Designing a minibinder against a NifU N-terminal domain protein

A surface that mixes exposed aromatic rings with hydroxyl and charged groups poses a double problem: a binder must cover the nonpolar patches while giving the polar groups suitable partners. Such a site lies on our target, the NIF system FeS cluster assembly NifU N-terminal domain-containing protein from a Gammaproteobacteria bacterium.

Target sequence: MSIVNLKDFKASLNKPKYTTEPKPGRNLYRKNLVDKLEFFNNQISVYLSDPIIEKCEFSAEGCAIKFISIEENIDVFLILQDFSPDEFDNTFVTWEFFIHNIKDDEYLDSRFFTTTDMAVKYFLSKIKYML

Starting 84-residue binder: PSKEELLSMIEFLIFLAEYLIDEFGDVNEELIEIIKEILKQLKKIQEKVKKGEVDFDEADEVLQEIFRRLKKLKEQLEEIAANQ

Folding the sequences together gives this model.
């Protein structure tokens, strides 16, 4: 998963877009990723001014927000999941929250949310005590 | 969570359970039967939430446990299917 800080992520949103004619399969994969990325970006744009969110890293490939706690040796994730029966049905927005203990390679506190507001609220509430 | 948020969570979990039954229906009968029982449980919880006949915080925790079970079942089915 490629990790992008908030400043670089915001810059990527404002870049001029152009298309080249890619090989079959890659164009389909990019279209699906772009649609999921557009949904992810639209959902989180309201929260990009939050000072805690500004400390997080973003993954365009995984449509994820990651907070790194070096002191606690954990990564805290909020990831957009897509279980739609077709590529364009976003009515079942699912965010998954979990904590990854890096040293023990252990995944903890897994939860899901069907609204962005609840997902971000929960994510922020968990990080607050790590700051 | 609100009643509306719980119903949205239940609708997603029902969709996920039905998706797994459809996608992996011939992969492992025992795991699919477990998912079918979860689906029945979800429909019962859905009715109780609609009527307000359940503590919403307790329902939330039950739904989170169901989500974790369905994820584990999905992973198990995917592994079995990959070995076929």
């Amino acid at each position: 998963m490629s990790i992008v800080n908030l400043k670089d992520f915001k810059a990527s949103l404002n870049k001029p877009k152009y298309t080249t004619e890619p090989k079959p399969g890659r164009n389909l994969y990019r279209k699906n990723l772009v649609d999921k990325l557009e949904f992810f970006n639209n959902q989180i744009s309201v929260y990009l001014s939050d000072p805690i969110i500004e400390k997080c890293e973003f993954s365009a490939e995984g449509c994820a927000i990651k907070f790194i706690s070096i002191e606690e040796n954990i990564d805290v994730f909020l990831i957009l999941q897509d279980f739609s029966p077709d590529e364009f049905d976003n009515t079942f927005v699912t965010w998954e929250f979990f904590i990854h203990n890096i040293k023990d390679d252990e995944y903890l506190d897994s939860r899901f949310f069907t609204t962005t507001d609840m997902a971000v609220k929960y994510f922020l509430s968990k990080i607050k005590y790590m700051l | 969570p609100s009643k509306e948020e719980l119903l949205s969570m239940i609708e997603f979990l029902i969709f996920l359970a039905e998706y797994l039954i459809d996608e992996f229906g011939d992969v492992n009968e025992e795991l699919i039967e477990i998912i079918k029982e979860i689906l029945k449980q979800l429909k019962k919880i859905q009715e109780k939430v609609k009527k307000g006949e359940v503590d919403f915080d307790e329902a939330d925790e039950v739904l989170q446990e169901i989500f974790r079970r369905l994820k584990k079942l999905k992973e198990q089915l995917e592994e079995i299917a990959a070995n076929q």

Initially, binder helix 1 lays M9, F12 and L13 against target F112. On helix 3, D60 and E61 pair with target R111, and K71 with target E96. All structures, and all verdicts on whether binding rises, falls or holds, are computed rather than measured. Each variant is made from and compared with the incumbent, the best design so far, and its mutations carry forward only if it becomes the new incumbent.

1. E11I with K71T makes the modelled interaction much weaker. Binder I11 gains packing on target F92, but the short, neutral T71 loses the salt bridge to target E96. That loss may outweigh the gain, though the pose also shifts.

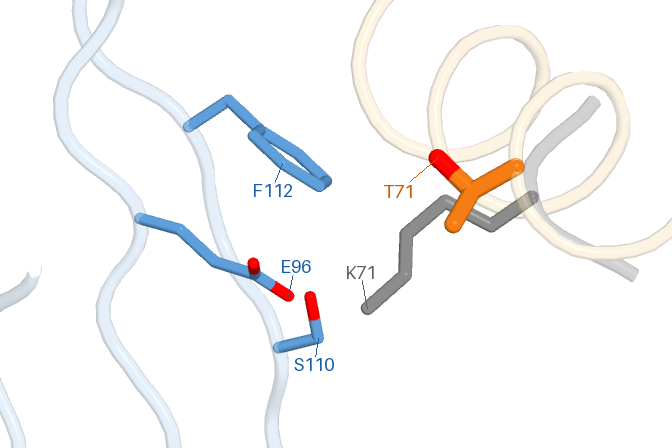
K71T near target E96, S110 and F112, with the old side chain gray, the new one orange and target residues blue. The close-ups each come from a single predicted structure, whose polar contacts are dashed; the description keeps to bonds found in a majority of the models.

2. The S8Y, K71H variant is predicted to bind worse. Binder Y8 trades a hydrogen bond to target T114 for one to the target V93 backbone and lies against target F92 and T114. H71 makes no lasting contact, again suggesting that the lysine's salt bridge matters.

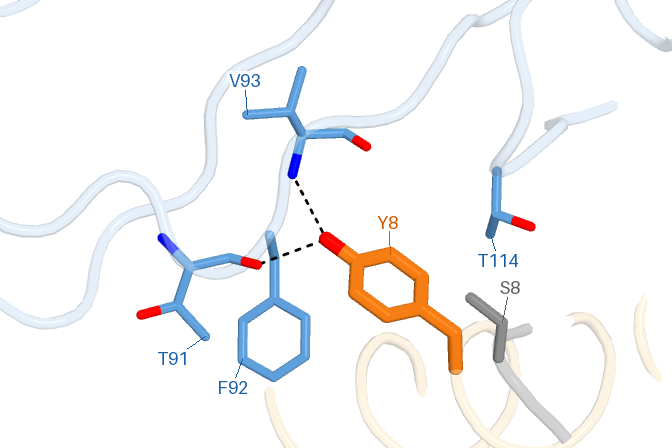
S8Y beside target F92, V93 and T114.

3. With D60M, F67I and K74R, predicted binding is far worse. M60 cannot form the salt bridge to target R111, and I67 keeps target F112 but loses target E96. R74 still meets target F83, so the first two mutations are the likelier causes.

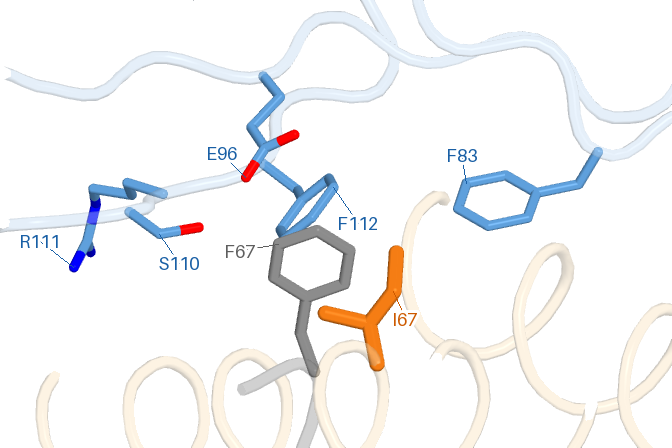
F67I among target F83, E96 and F112.

4. Y19M and E75F strengthen the modelled interaction, and this variant becomes the incumbent. Flexible M19 rests on target P85, where tyrosine made no stable contact, and binder K71 gains a hydrogen bond to target S110. Either may help. Position 75 has no steady partner before or after.

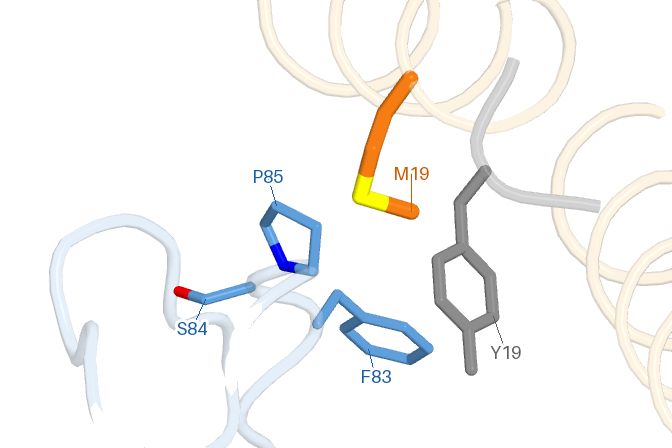
Y19M near target F83, S84 and P85.

5. Combining F15Y with F67M gives much weaker predicted binding. Either ring at binder position 15 contacts target F92, whereas M67 gives up target E96 and R111. Binder F12 and L13 also leave target F112, so a ring at 67 may support the surrounding packing.

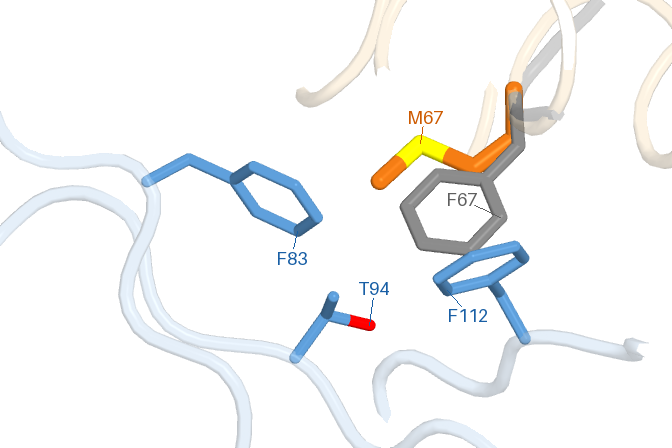
F67M near target F83, T94 and F112, with the old binder overlaid on the new pose.

6. The F67Y, K74F variant is predicted to bind better and takes over as incumbent. In a shifted pose, Y67 retains aromatic packing and hydrogen-bonds to target T94 and E96. F74 reaches target F83, which the lysine was no longer engaging. A hydroxyl-bearing ring plausibly suits this mixed surface, but both mutations may contribute.

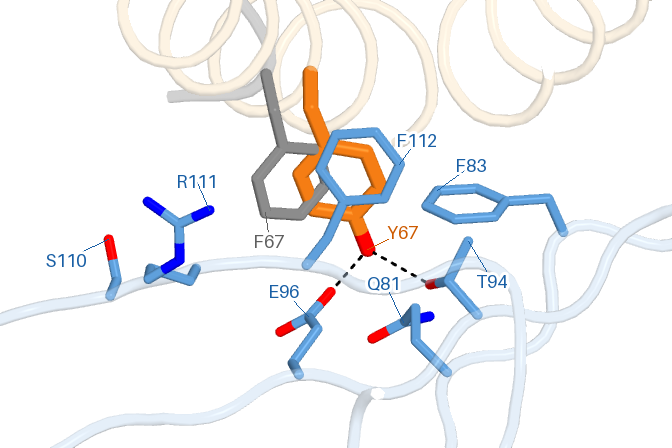
F67Y among target F83, T94, E96 and F112.

7. After L16Y, E23L and R68N, the modelled interaction gets weaker. Y16 adds contact with target L28, but binder positions 19 and 23 lose target P85. N68 still hydrogen-bonds to target S110, though no longer to its backbone. These losses seem to dominate.

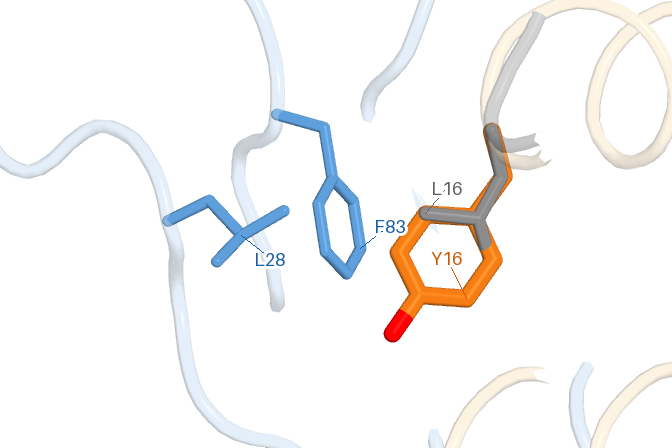
L16Y near target L28 and F83, with the old binder overlaid on the new pose.

8. Y67F plus K71Y is predicted to bind far worse. Both rings pack against target F83, but the hydrogen bonds to target T94 and E96 disappear, along with the salt bridge. Covering this region apparently cannot replace satisfying its polar groups.

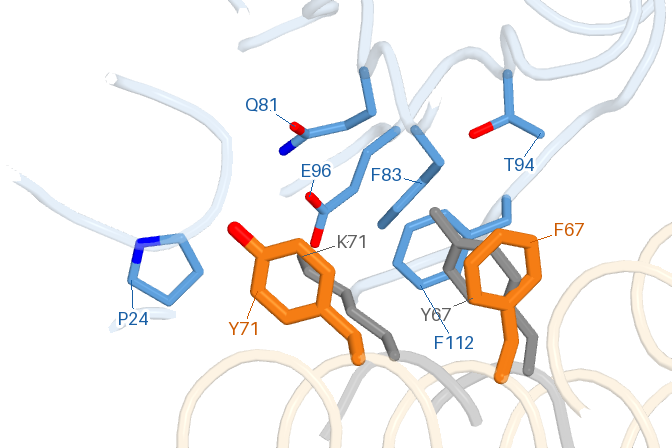
K71Y and Y67F near target F83, T94, E96 and F112.

9. S8M, I10T and E11N leave predicted binding about level, so the incumbent stays. Binder positions 10 and 11 remain without steady partners. M8 forfeits the hydrogen bond to target T114, which appears dispensable here.

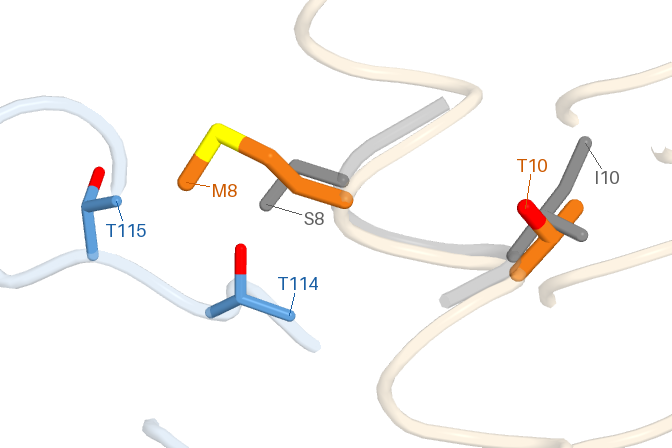
S8M and I10T with target T114 and T115.

10. M9W and L13Q weaken the modelled interaction sharply. W9 contacts target F112 and T114, but binder Q13 loses the leucine's hold on target F112, and the pose moves. Extra bulk at 9, polarity at 13, or both may upset the seating of helix 1.

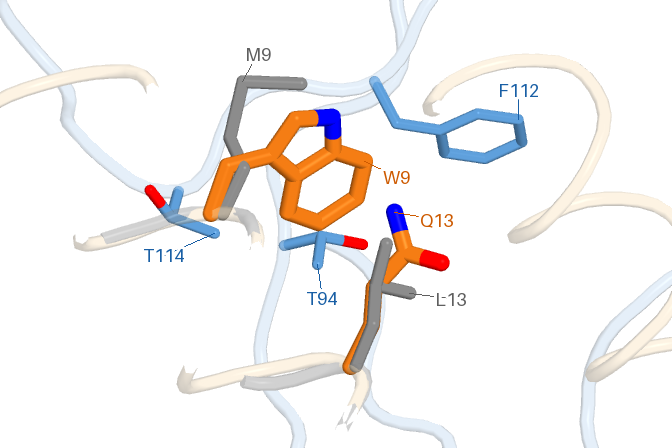
M9W and L13Q near target T94, F112 and T114, with the old binder overlaid on the new pose.

11. With F12L and D60Q, the design is predicted to bind much worse. L12 exchanges target F83 for target F112, while neutral Q60 only grazes target R111. Losing the ring and losing the salt bridge are both plausible costs, which this variant cannot separate.

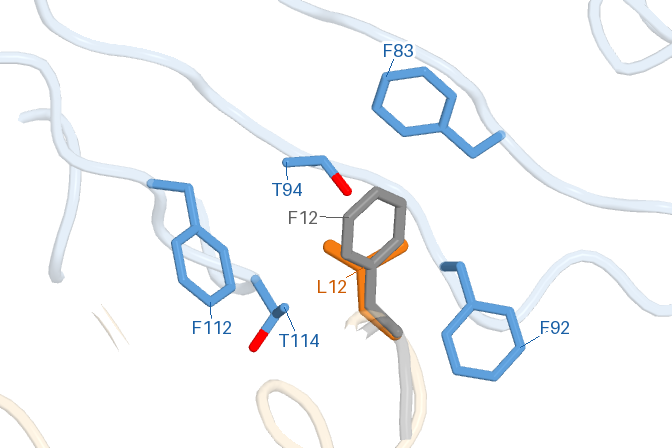
F12L among target F83, F92, T94 and F112, with the old binder overlaid on the new pose.

12. L16W with Y67H yields a weaker modelled interaction. W16 meets target F83 just as leucine did. The smaller H67 retains only target F112, probably because it cannot span the distance to target T94 and E96.

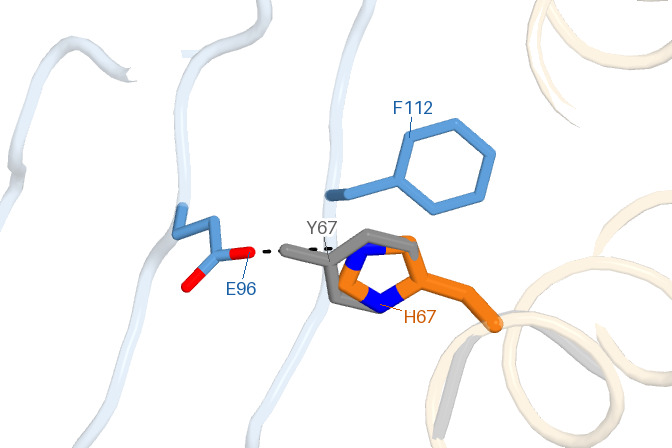
Y67H near target E96 and F112, with the old binder overlaid on the new pose.

13. E23K, E65S and R69E yield a stronger modelled interaction and a new incumbent. K23 adds a hydrogen bond to the target P85 backbone. Previously unengaged positions 65 and 69 now touch K10 and L13, respectively, on a target helix. As the pose shifts, binder I38 and Q41 also meet that helix, and binder E61 pairs with target K10. The broader interface may explain the gain.

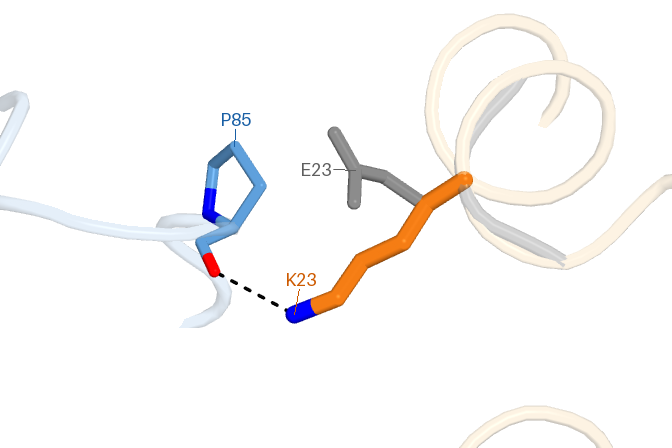
E23K beside target P85, with the old binder overlaid on the new pose.

14. The Q64Y, S65D variant is predicted to bind far worse. Binder Q64 packed against target R111 and F112 and hydrogen-bonded to the latter's backbone, whereas Y64 meets only target S110. D65 loses target K10 despite their opposite charges. The ring may fit poorly where the slender amide sat.

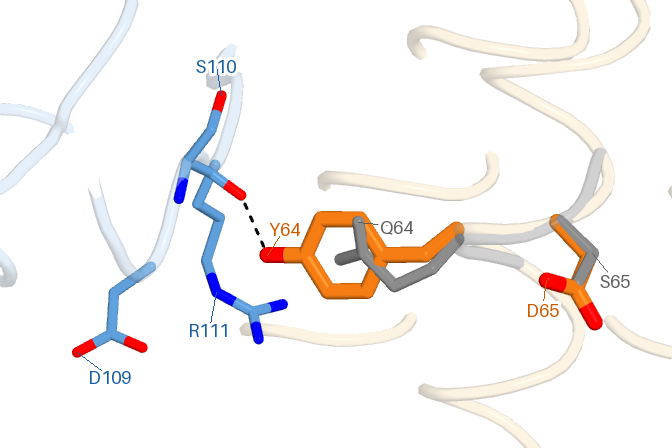
Q64Y and S65D near target D109, S110 and R111, with the old binder overlaid on the new pose.

15. E58D and L63Y make predicted binding much weaker. Binder position 58 loses a marginal contact with target K7, and position 63 merely brushes target F112 either way. These contacts do not explain so large a drop.

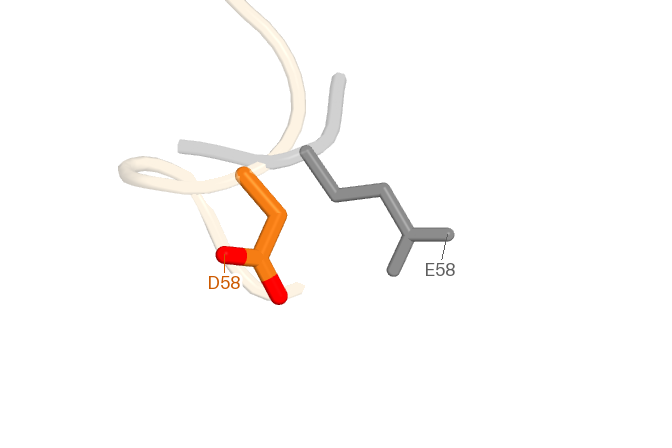
E58D, with the old binder overlaid on the new pose and no target residue near enough to draw.

16. With F15N, E33R and E78K, the modelled interaction is essentially unchanged, and the incumbent remains. Binder positions 15 and 33 have little or no target contact. K78 loses the salt bridge to target R30, but binder E61 gains one to target R111 in the shifted pose, perhaps compensating.

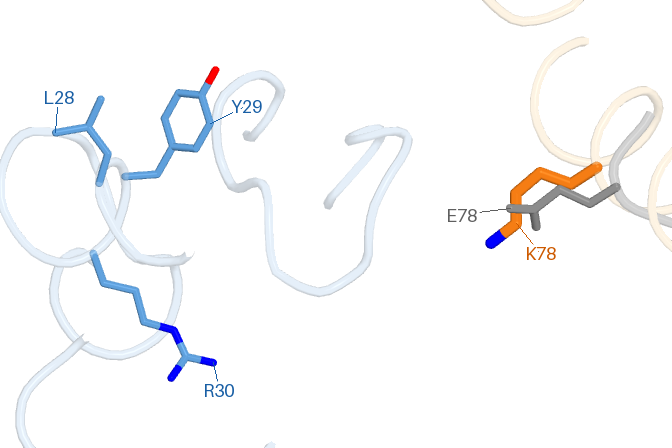
E78K near target L28, Y29 and R30.

17. S8P together with F12L is predicted to bind worse. P8 loses the hydrogen bond to target T114, and proline may distort helix 1. L12 again fails to reach target F83, consistent with a preference for phenylalanine.

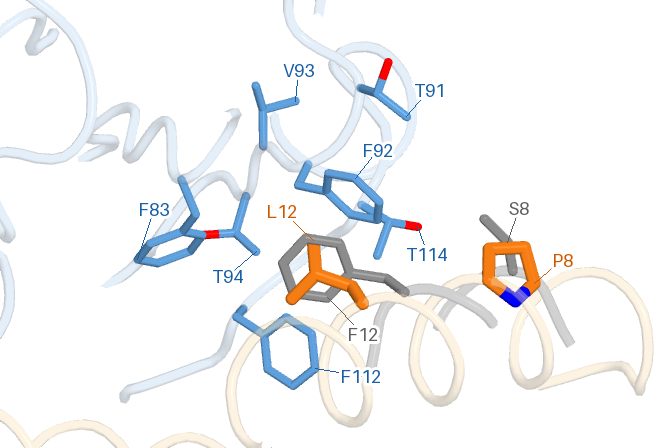
F12L and S8P among target F83, F92, T94 and T114.

18. E5V and K71Q weaken the modelled interaction. V5 preserves packing on target M118. Q71 settles against target L28, giving up target F83, the hydrogen bond to the target R26 backbone and the salt bridge to target E96. Removing the lysine is the likelier cause.

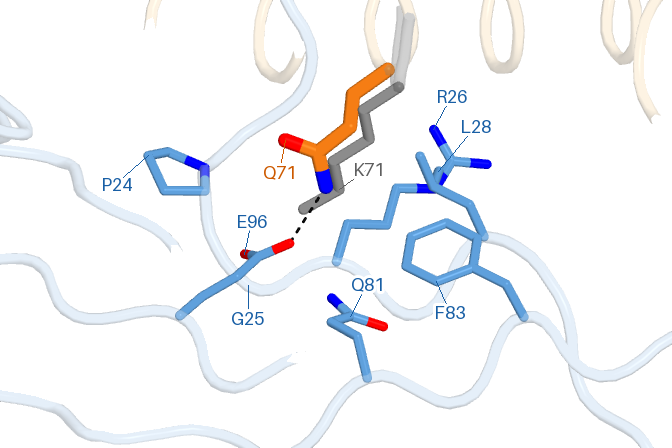
K71Q near target R26, L28, F83 and E96.

19. The E61R, E69L variant is predicted to bind about as well as the incumbent, which is retained. R61 loses the salt bridge to target K10, while position 69 moves from target L13 to target F9. This edge of the interface seems to tolerate rearrangement.

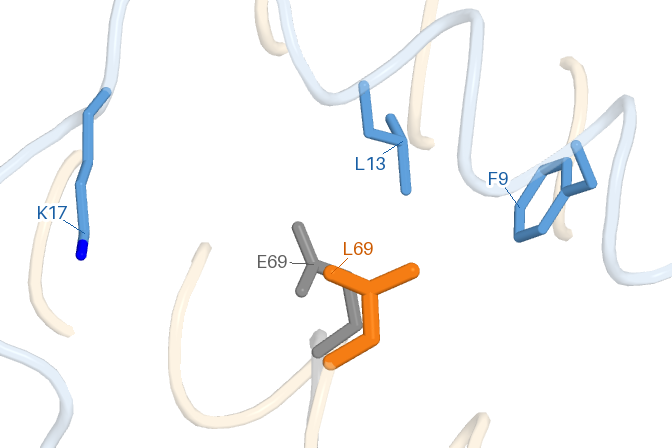
E69L near target F9, L13 and K17.

The best design is variant 13, which carries Y19M, E23K, E65S, F67Y, R69E, K74F and E75F and is predicted to bind far better than the start, with a confidently modelled interface.

Final sequence: PSKEELLSMIEFLIFLAEMLIDKFGDVNEELIEIIKEILKQLKKIQEKVKKGEVDFDEADEVLQSIYRELKKLFFQLEEIAANQ

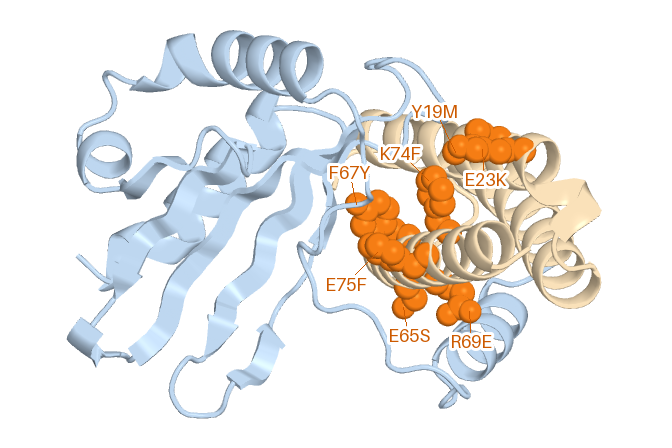
The final complex, with the target pale blue, the binder pale orange and side chains that differ from the start as orange spheres.

The predictions favor nonpolar packing interlaced with specific polar partners, although every variant combines mutations, so individual roles are inferred. On binder helix 3, they favor tyrosine at 67 to hydrogen-bond with target T94 and E96, lysine at 71 to pair with that same glutamate, glutamine at 64 for the target F112 backbone, and an acid at 60 for target R111. On helix 1, they favor phenylalanine at 12 and nonpolar side chains at 9, 13, 16 and 19, together covering target F83, P85, F92 and F112.

Around this center, the favored design adds rings at binder positions 74 and 75 against target L28, lysine at 23 beside target P85, and contacts with the target's N-terminal helix. Outer polar contacts from binder positions 8, 61 and 78 appear more negotiable. The predictions argue against replacing binder K71, shrinking the rings at 12 or 67, neutralizing 60, making 13 polar, or introducing bulky rings at 63 or 64.